# Edits to a minibinder against a bacterial peptidyl-prolyl cis-trans isomerase

The target is a bacterial peptidyl-prolyl cis-trans isomerase.

Target sequence: MVAELFAADAPNTVNNFVFLANDGFYDDVIFHRVISGFMIQGGDPTGTGRGGPGYRFNDEPVTRPYDRGTLAMANAGPNTNGSQFFIMHADYPLPPNYTIFGKLTSGEDVVDAIAGAQTGANDRPVDPVAISGVTIAES

Starting binder sequence: RGEMTEKLWEEFLDENPELRYMLENDYDVDSDDPVPDEIADYINEFIRKVSGGKAIEKNSRFRVTIDLKQ

A model of the two together, with the target as the first chain:
């Protein structure tokens, strides 16, 4: 999957994501929660939905819709961003509570495959897909 | 992985003992409560310090490739 990041919209969120990616933080991290017609969620190194990088940071203003292929931060309420993020599987009318920091430029079909996987309790895939690496290129 | 993240965060707490005290005594990082403004300011400082300012530039373009194991 390939995405463009919105450094102007969400500079702190983009800084955090780029830092974690370059540190290998997302290596071997699964998409632990997937909901067809909504989103796929990952970025928790524990794979439980309760993990993060050990710190939390503030929301940034949401100025875009949650369209298919949007990258947004998962949270547990205001200003609780860590490392968890989700990718929109379909356009979905979320409230503007989740900082949008990027959008897919390719690989929406990969999201379709992950979102379509068989799930058990808590929307957890029976066979979770893991990230092998996240590569950052600045142009 | 994430070894540098853990190291840098621990060093930042060592450099900012008031923050460490607040996280250990006044704020449960595992709770659903909003991050207090004082703690949020420290976290933003940490992120800026470790990022080297790369994403701060308004016209920076980042292309991200997420590779999957399967």
């Amino acid at each position: 999957m390939v995405a463009e990041l919105f450094a102007a919209d969400a500079p702190n969120t983009v800084n955090n994501f780029v830092f974690l990616a370059n540190d290998g933080f997302y290596d071997d991290v699964i998409f632990h929660r997937v909901i067809s017609g909504f989103m796929i969620q990952g970025g928790d190194p524990t794979g439980t939905g309760r993990g993060g990088p050990g710190y939390r940071f503030n929301d940034e203003p949401v100025t875009r819709p949650y369209d298919r292929g949007t990258l947004a931060m998962a949270n547990a309420g205001p200003n609780t961003n860590g490392s968890q993020f989700f990718i929109m599987h379909a356009d979905y009318p979320l409230p503007p509570n989740y900082t949008i920091f990027g959008k897919l430029t390719s690989g929406e079909d990969v999201v379709d495959a992950i979102a379509g996987a068989q799930t058990g309790a808590n929307d957890r895939p029976v066979d979770p897909v893991a990230i092998s690496g996240v590569t950052i290129a600045e142009s | 992985r994430g070894e540098m993240t853990e190291k840098l965060w621990e060093e930042f707490l060592d450099e900012n003992p008031e923050l460490r005290y607040m996280l250990e005594n006044d704020y449960d990082v595992d709770s659903d409560d909003p991050v207090p403004d004082e703690i949020a300011d420290y976290i933003n400082e940490f992120i800026r310090k470790v990022s080297g300012g790369k994403a701060i530039e308004k016209n920076s373009r980042f292309r991200v490739t997420i590779d999957l194991k399967q």

All structures and binding effects described here are computational predictions, not experimental measurements.

## Step 1: L8V and I43W

L8V with I43W is worth a look, because it leaves predicted binding about level. In the binder's first helix, Val8 keeps the contact Leu8 makes with target Phe19. In the third helix, Trp43 retains target Tyr55 and Arg56 but loses Phe57, despite its bulk. Binder Asn44 gains a hydrogen bond and Ser31 loses one, so the changes may cancel. The starting design remains the parent.

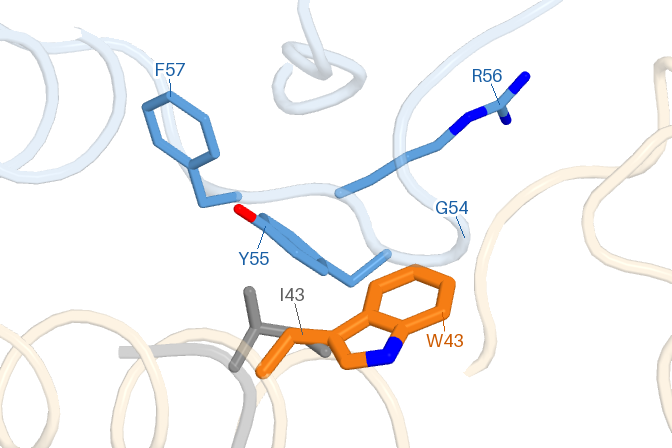
I43W beside target Gly54, Tyr55, Arg56 and Phe57, with the old side chain gray, the new one orange and target residues blue. Here and below, any dashes link polar atoms that lie close in one sampled model; the text goes by what most predictions agree on, which may be fewer bonds.

## Step 2: L8Y and W9Y

With L8Y and W9Y, the binder is predicted to bind much as before. These first-helix positions still rest on target Phe19 and Tyr55, respectively, although Tyr9 lacks the hydrogen bond from Trp9 to the target's Gly54 backbone. Position 8 appears tolerant, since valine, leucine and tyrosine all reach Phe19. Neither edit is kept.

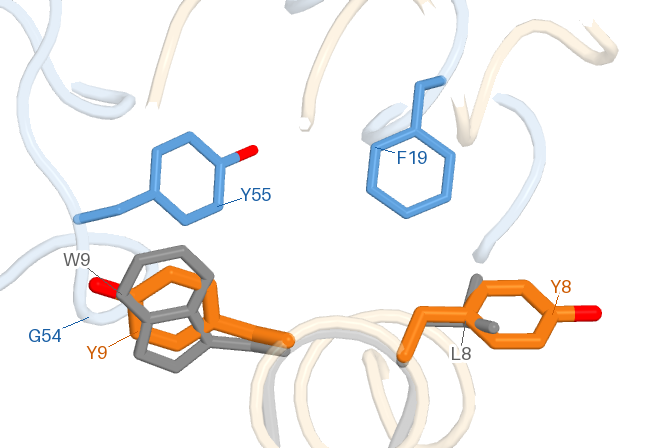
L8Y and W9Y with target Phe19, Gly54 and Tyr55.

## Step 3: I43V and I56S

I43V with I56S is likely a large improvement. The smaller Val43 keeps target Tyr55 and gives up Arg56 and Phe57. In the loop after the third helix, Ile56 only grazes target Asn15, whereas Ser56 hydrogen-bonds to it, as does the backbone of binder Lys54. A hydroxyl plausibly suits this amide better than a hydrocarbon does, but neither edit is tested alone. This design becomes the parent.

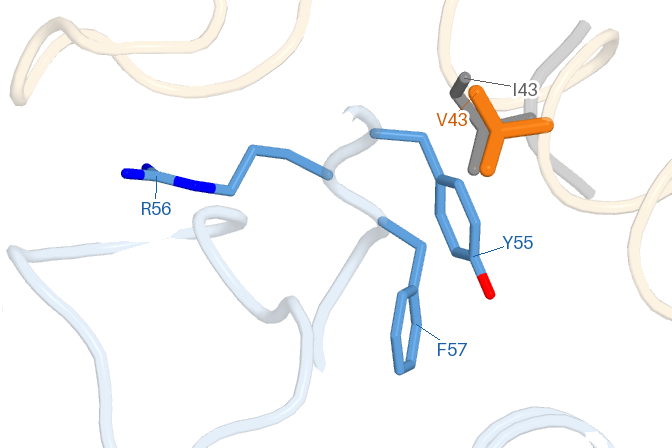
I43V with target Tyr55, Arg56 and Phe57.

## Step 4: M4L and E6K

M4L with E6K merits attention because it impairs predicted binding. In the first helix, Leu4 loses the backbone hydrogen bond that Met4 makes with target Asp23, while position 6 has no lasting target contact as either residue. The bond from binder Ser56 to target Asn15 also disappears. These losses may account for the decline, and the parent is retained.

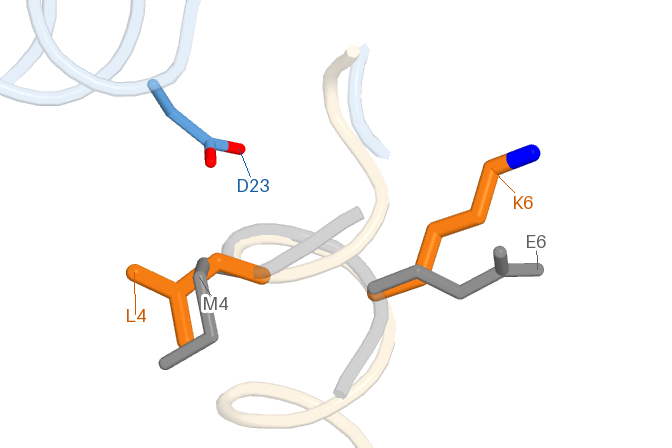
M4L and E6K with target Asp23.

## Step 5: G2W and F62Y

Carrying G2W and F62Y, the binder is expected to bind less readily. Near the N-terminus, Trp2 lies against target Phe25 and Pro45 but forfeits Gly2's backbone pairing with Asp23, and binder Met4 loses its bond to Asp23 too. On the binder's strand, Tyr62 keeps all of Phe62's contacts. The disturbed N-terminus is a possible cause, though a hydroxyl among nonpolar neighbors could also be costly. Both edits are dropped.

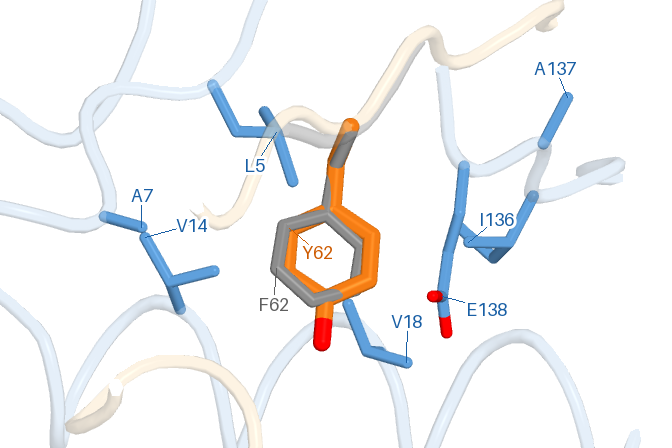
F62Y with target Leu5, Ala7, Val14, Val18, Ile136, Ala137 and Glu138.

## Step 6: V50I and L68F

V50I with L68F is likely a major setback. Ile50, in the third helix, contacts target Phe19 just as Val50 does. At the strand's end, Phe68 keeps target Met1, Val129 and Ile131 and also reaches Phe31, Val110 and Ile114. The ring may be too bulky for this hydrophobic site, as backbone bonds to target Asn15 and Asn79 vanish elsewhere, but the two edits cannot be separated. The parent stands.

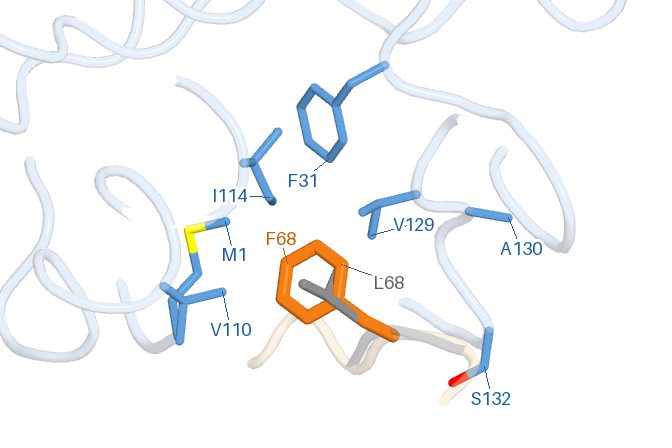
L68F with target Met1, Phe31, Val110, Ile114, Val129, Ala130 and Ser132.

## Step 7: R61K and F62K

R61K with F62K is instructive because it weakens modelled binding. Both strand residues keep their backbone pairing and form salt bridges, Lys61 with target Glu4 and Lys62 with Glu138. However, Lys62 abandons Phe62's contacts with target Ala7, Val14, Val18 and Ile136, and binder Lys54 loses its own bridge to Glu138. The new charge pairs probably cannot replace the lost nonpolar packing. Neither edit is carried forward.

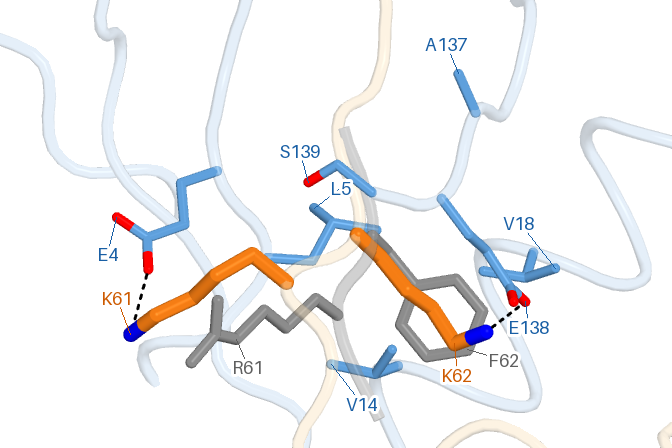
R61K and F62K with target Glu4, Leu5, Val14, Val18, Ala137, Glu138 and Ser139.

## Step 8: F46L

With F46L, the binder is predicted to bind far less readily. Phe46, in the third helix, sits against target Tyr55, whereas Leu46 makes no persistent target contact. Binder Gly2 and Thr5 also lose contacts. This single edit suggests that the aromatic ring's reach matters, and that hydrophobicity alone is insufficient. Phe46 stays.

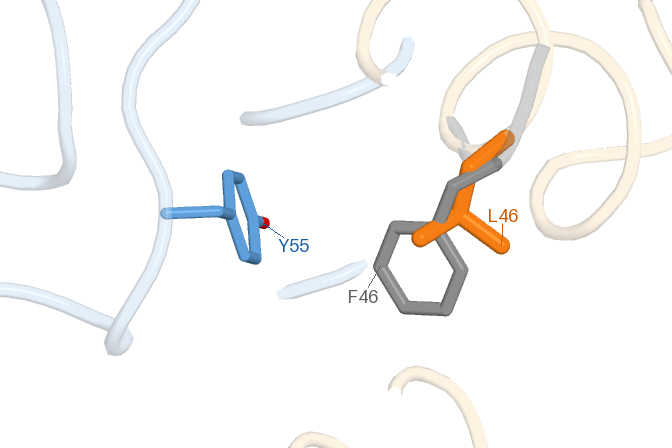
F46L with target Tyr55.

## Step 9: I47M and G53D

I47M with G53D is likely a setback. Met47, in the third helix, keeps target Asn16, Tyr55 and Phe57 but loses Asn15. In the following loop, Asp53 hydrogen-bonds to target Asn15, which Gly53 scarcely meets. Binder Ser51 also gains a bond to Asn15, while Ser56 loses its own. Additional polar partners do not appear to guarantee a benefit here, and the parent is unchanged.

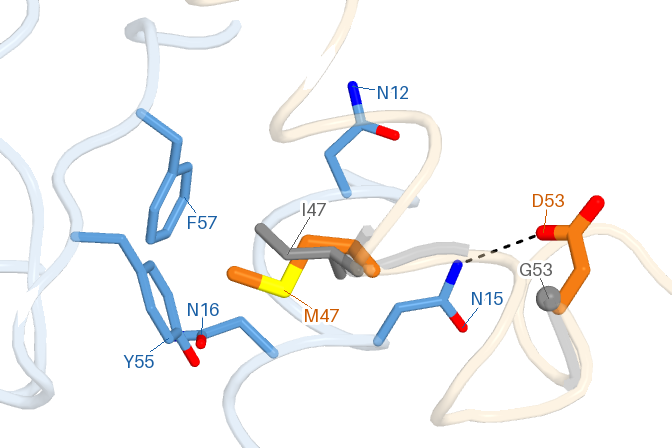
I47M and G53D with target Asn12, Asn15, Asn16, Tyr55 and Phe57.

## Step 10: V35I and K54E

V35I with K54E deserves a look, because it reduces predicted affinity. Both positions lie in binder loops. Ile35 keeps its side-chain contacts with target Arg56 and Asn79 but loses Phe57 and the backbone pairing with Asn79. Glu54 replaces a salt bridge to target Glu138 with two neighboring negative charges. Either change could explain the result, and both are discarded.

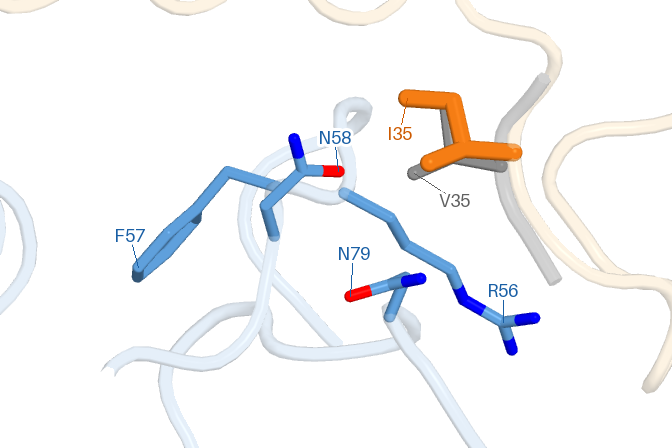
V35I with target Arg56, Phe57, Asn58 and Asn79.

## Step 11: P34Y and I47L

Given P34Y and I47L, the binder is expected to bind much less readily. Loop position 34 only brushes the target around Pro78 as either residue, but removing proline may loosen the loop: nearby binder Val29 loses its hold on target Tyr55 and Arg56. Leu47, like Met47, loses target Asn15, hinting that isoleucine's shape fits better. The parent is kept.

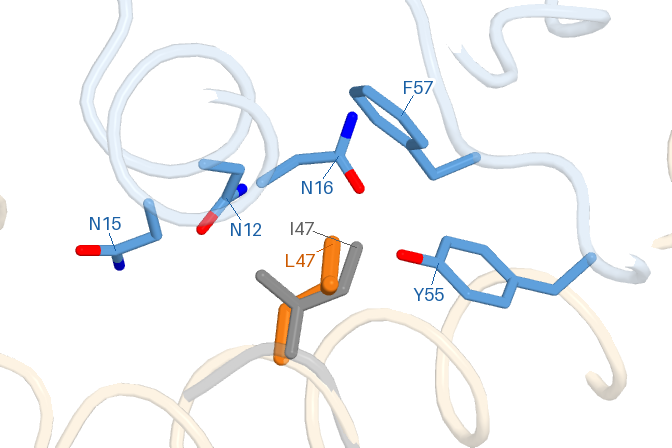
I47L with target Asn12, Asn15, Asn16, Tyr55 and Phe57.

## Step 12: R1S

R1S is likely a substantial improvement. At the binder's N-terminus, Arg1 leans on target Asp27, whereas Ser1 forms a backbone-to-backbone hydrogen bond with Asp23. Although arginine might seem suited to this acidic patch, the small side chain may let the main chain settle closer. This design becomes the parent.

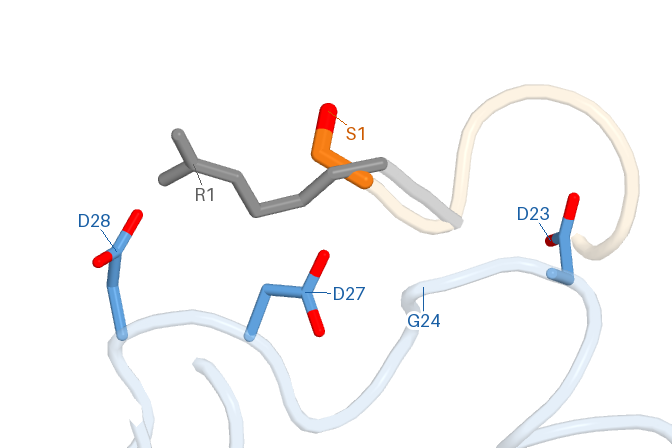
R1S with target Asp23, Gly24, Asp27 and Asp28.

## Step 13: M4L and V29P

M4L with V29P is notable because it sharply impairs predicted binding. Leu4 keeps the backbone bond to target Asp23 but no longer packs against it. Loop residue Pro29 keeps a backbone bond to target Arg56 but loses Val29's packing with Tyr55 and Arg56. Binder Val35 also detaches from target Phe57 and Asn79, suggesting that proline reshapes the loop. Neither edit is retained.

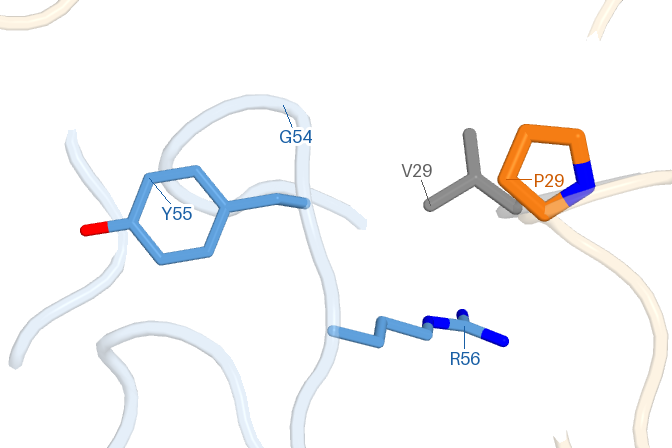
V29P with target Gly54, Tyr55 and Arg56.

## Step 14: S1R and M22L

With S1R and M22L, the binder is computed to bind far less readily. Arg1 contacts target Gly24 and Asp27 but gives up the backbone pairing with Asp23. Position 22, in the second helix, stays clear of the target. The reversal agrees with step 12, though Leu22 could contribute through the binder's fold. The parent stands.

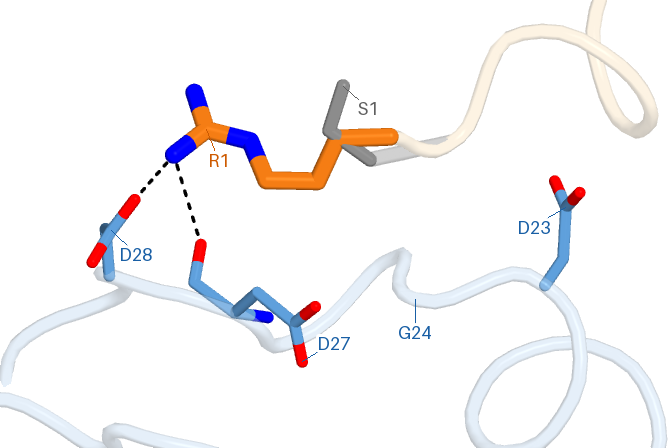
S1R with target Asp23, Gly24, Asp27 and Asp28.

## Step 15: V29P

V29P alone is likely a setback. Pro29 again loses its packing with target Tyr55 and Arg56, and binder Val35 loses Phe57 and its backbone bond to Asn79. The decline is smaller than in step 13, suggesting that M4L adds a cost there. Val29 stays.

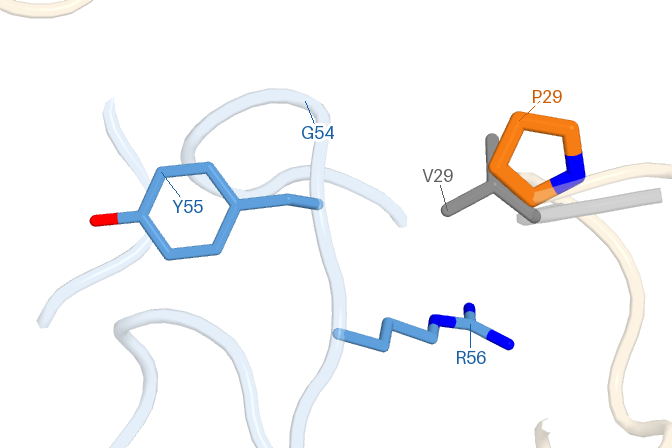
V29P with target Gly54, Tyr55 and Arg56.

## Step 16: R63K

R63K is worth noting because it hardly moves predicted binding. Like Arg63, Lys63 lies against target Val2 and pairs with the Ala137 backbone. Either long, basic side chain apparently serves at this strand position. The edit is not adopted.

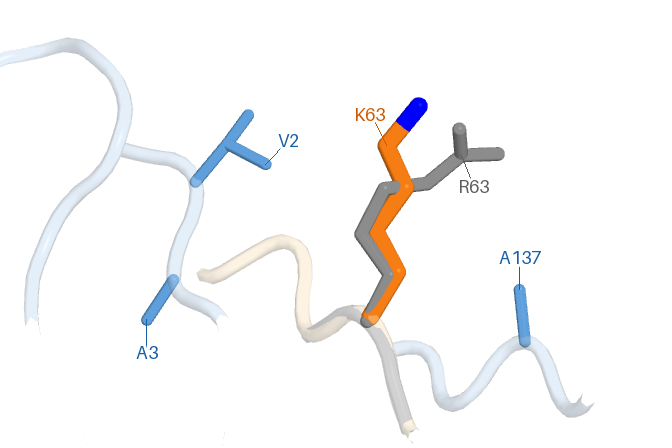
R63K with target Val2, Ala3 and Ala137.

## Step 17: E6K and R48F

With E6K and R48F, the binder is predicted to bind more readily. Neither Glu6 nor Lys6 holds a target contact, and in the third helix Phe48 only skims target Asn15, where Arg48 has no steady contact. The contacts do not explain the gain, and neither edit is isolated. Both are kept.

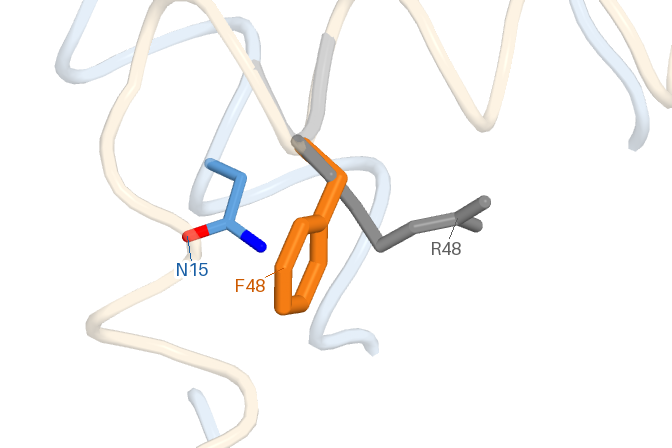
R48F with target Asn15.

## The final design

The design from step 17 is the best overall. It carries R1S, E6K, I43V, R48F and I56S, has a confidently modelled interface, and is predicted to bind far better than the starting design.

Final binder sequence: SGEMTKKLWEEFLDENPELRYMLENDYDVDSDDPVPDEIADYVNEFIFKVSGGKASEKNSRFRVTIDLKQ

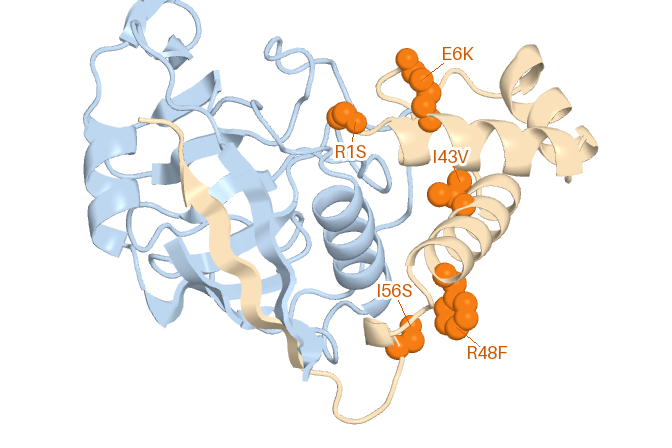
The final complex, with the target pale blue, the binder pale orange and side chains that differ from the start as orange spheres.

## What the target wants from a binder

The predictions favor a binder strand, Arg61 to Lys69, whose backbone pairs with both terminal segments of the target. Its hydrophobic side chains are Phe62 against target Leu5, Val14 and Val18, Val64 and Ile66 (neither varied), and Leu68 against target Met1, Val129 and Ile131.

Around target Tyr55, they favor aromatic Phe46 and branched Ile47, with a small valine sufficient at 43. Binder Val29 and Val35 hold the target's Arg56 region, while Thr5, Leu8 and Val50 cover target Phe19. Polar contacts complete the interface: Ser56 to target Asn15, Lys54 to target Glu138, and a small Ser1 with Gly2, whose backbones bond to target Gly24 and Asp23 in the final model.

The predictions argue most directly against arginine at binder position 1, proline at 29 and leucine at 46. Paired edits also caution against bulk at 2 or 68, leucine at 4, negative charge at 54, and replacing Ile47 or Phe62. Added contacts or salt bridges tend not to raise predicted affinity when existing packing or backbone bonds are lost.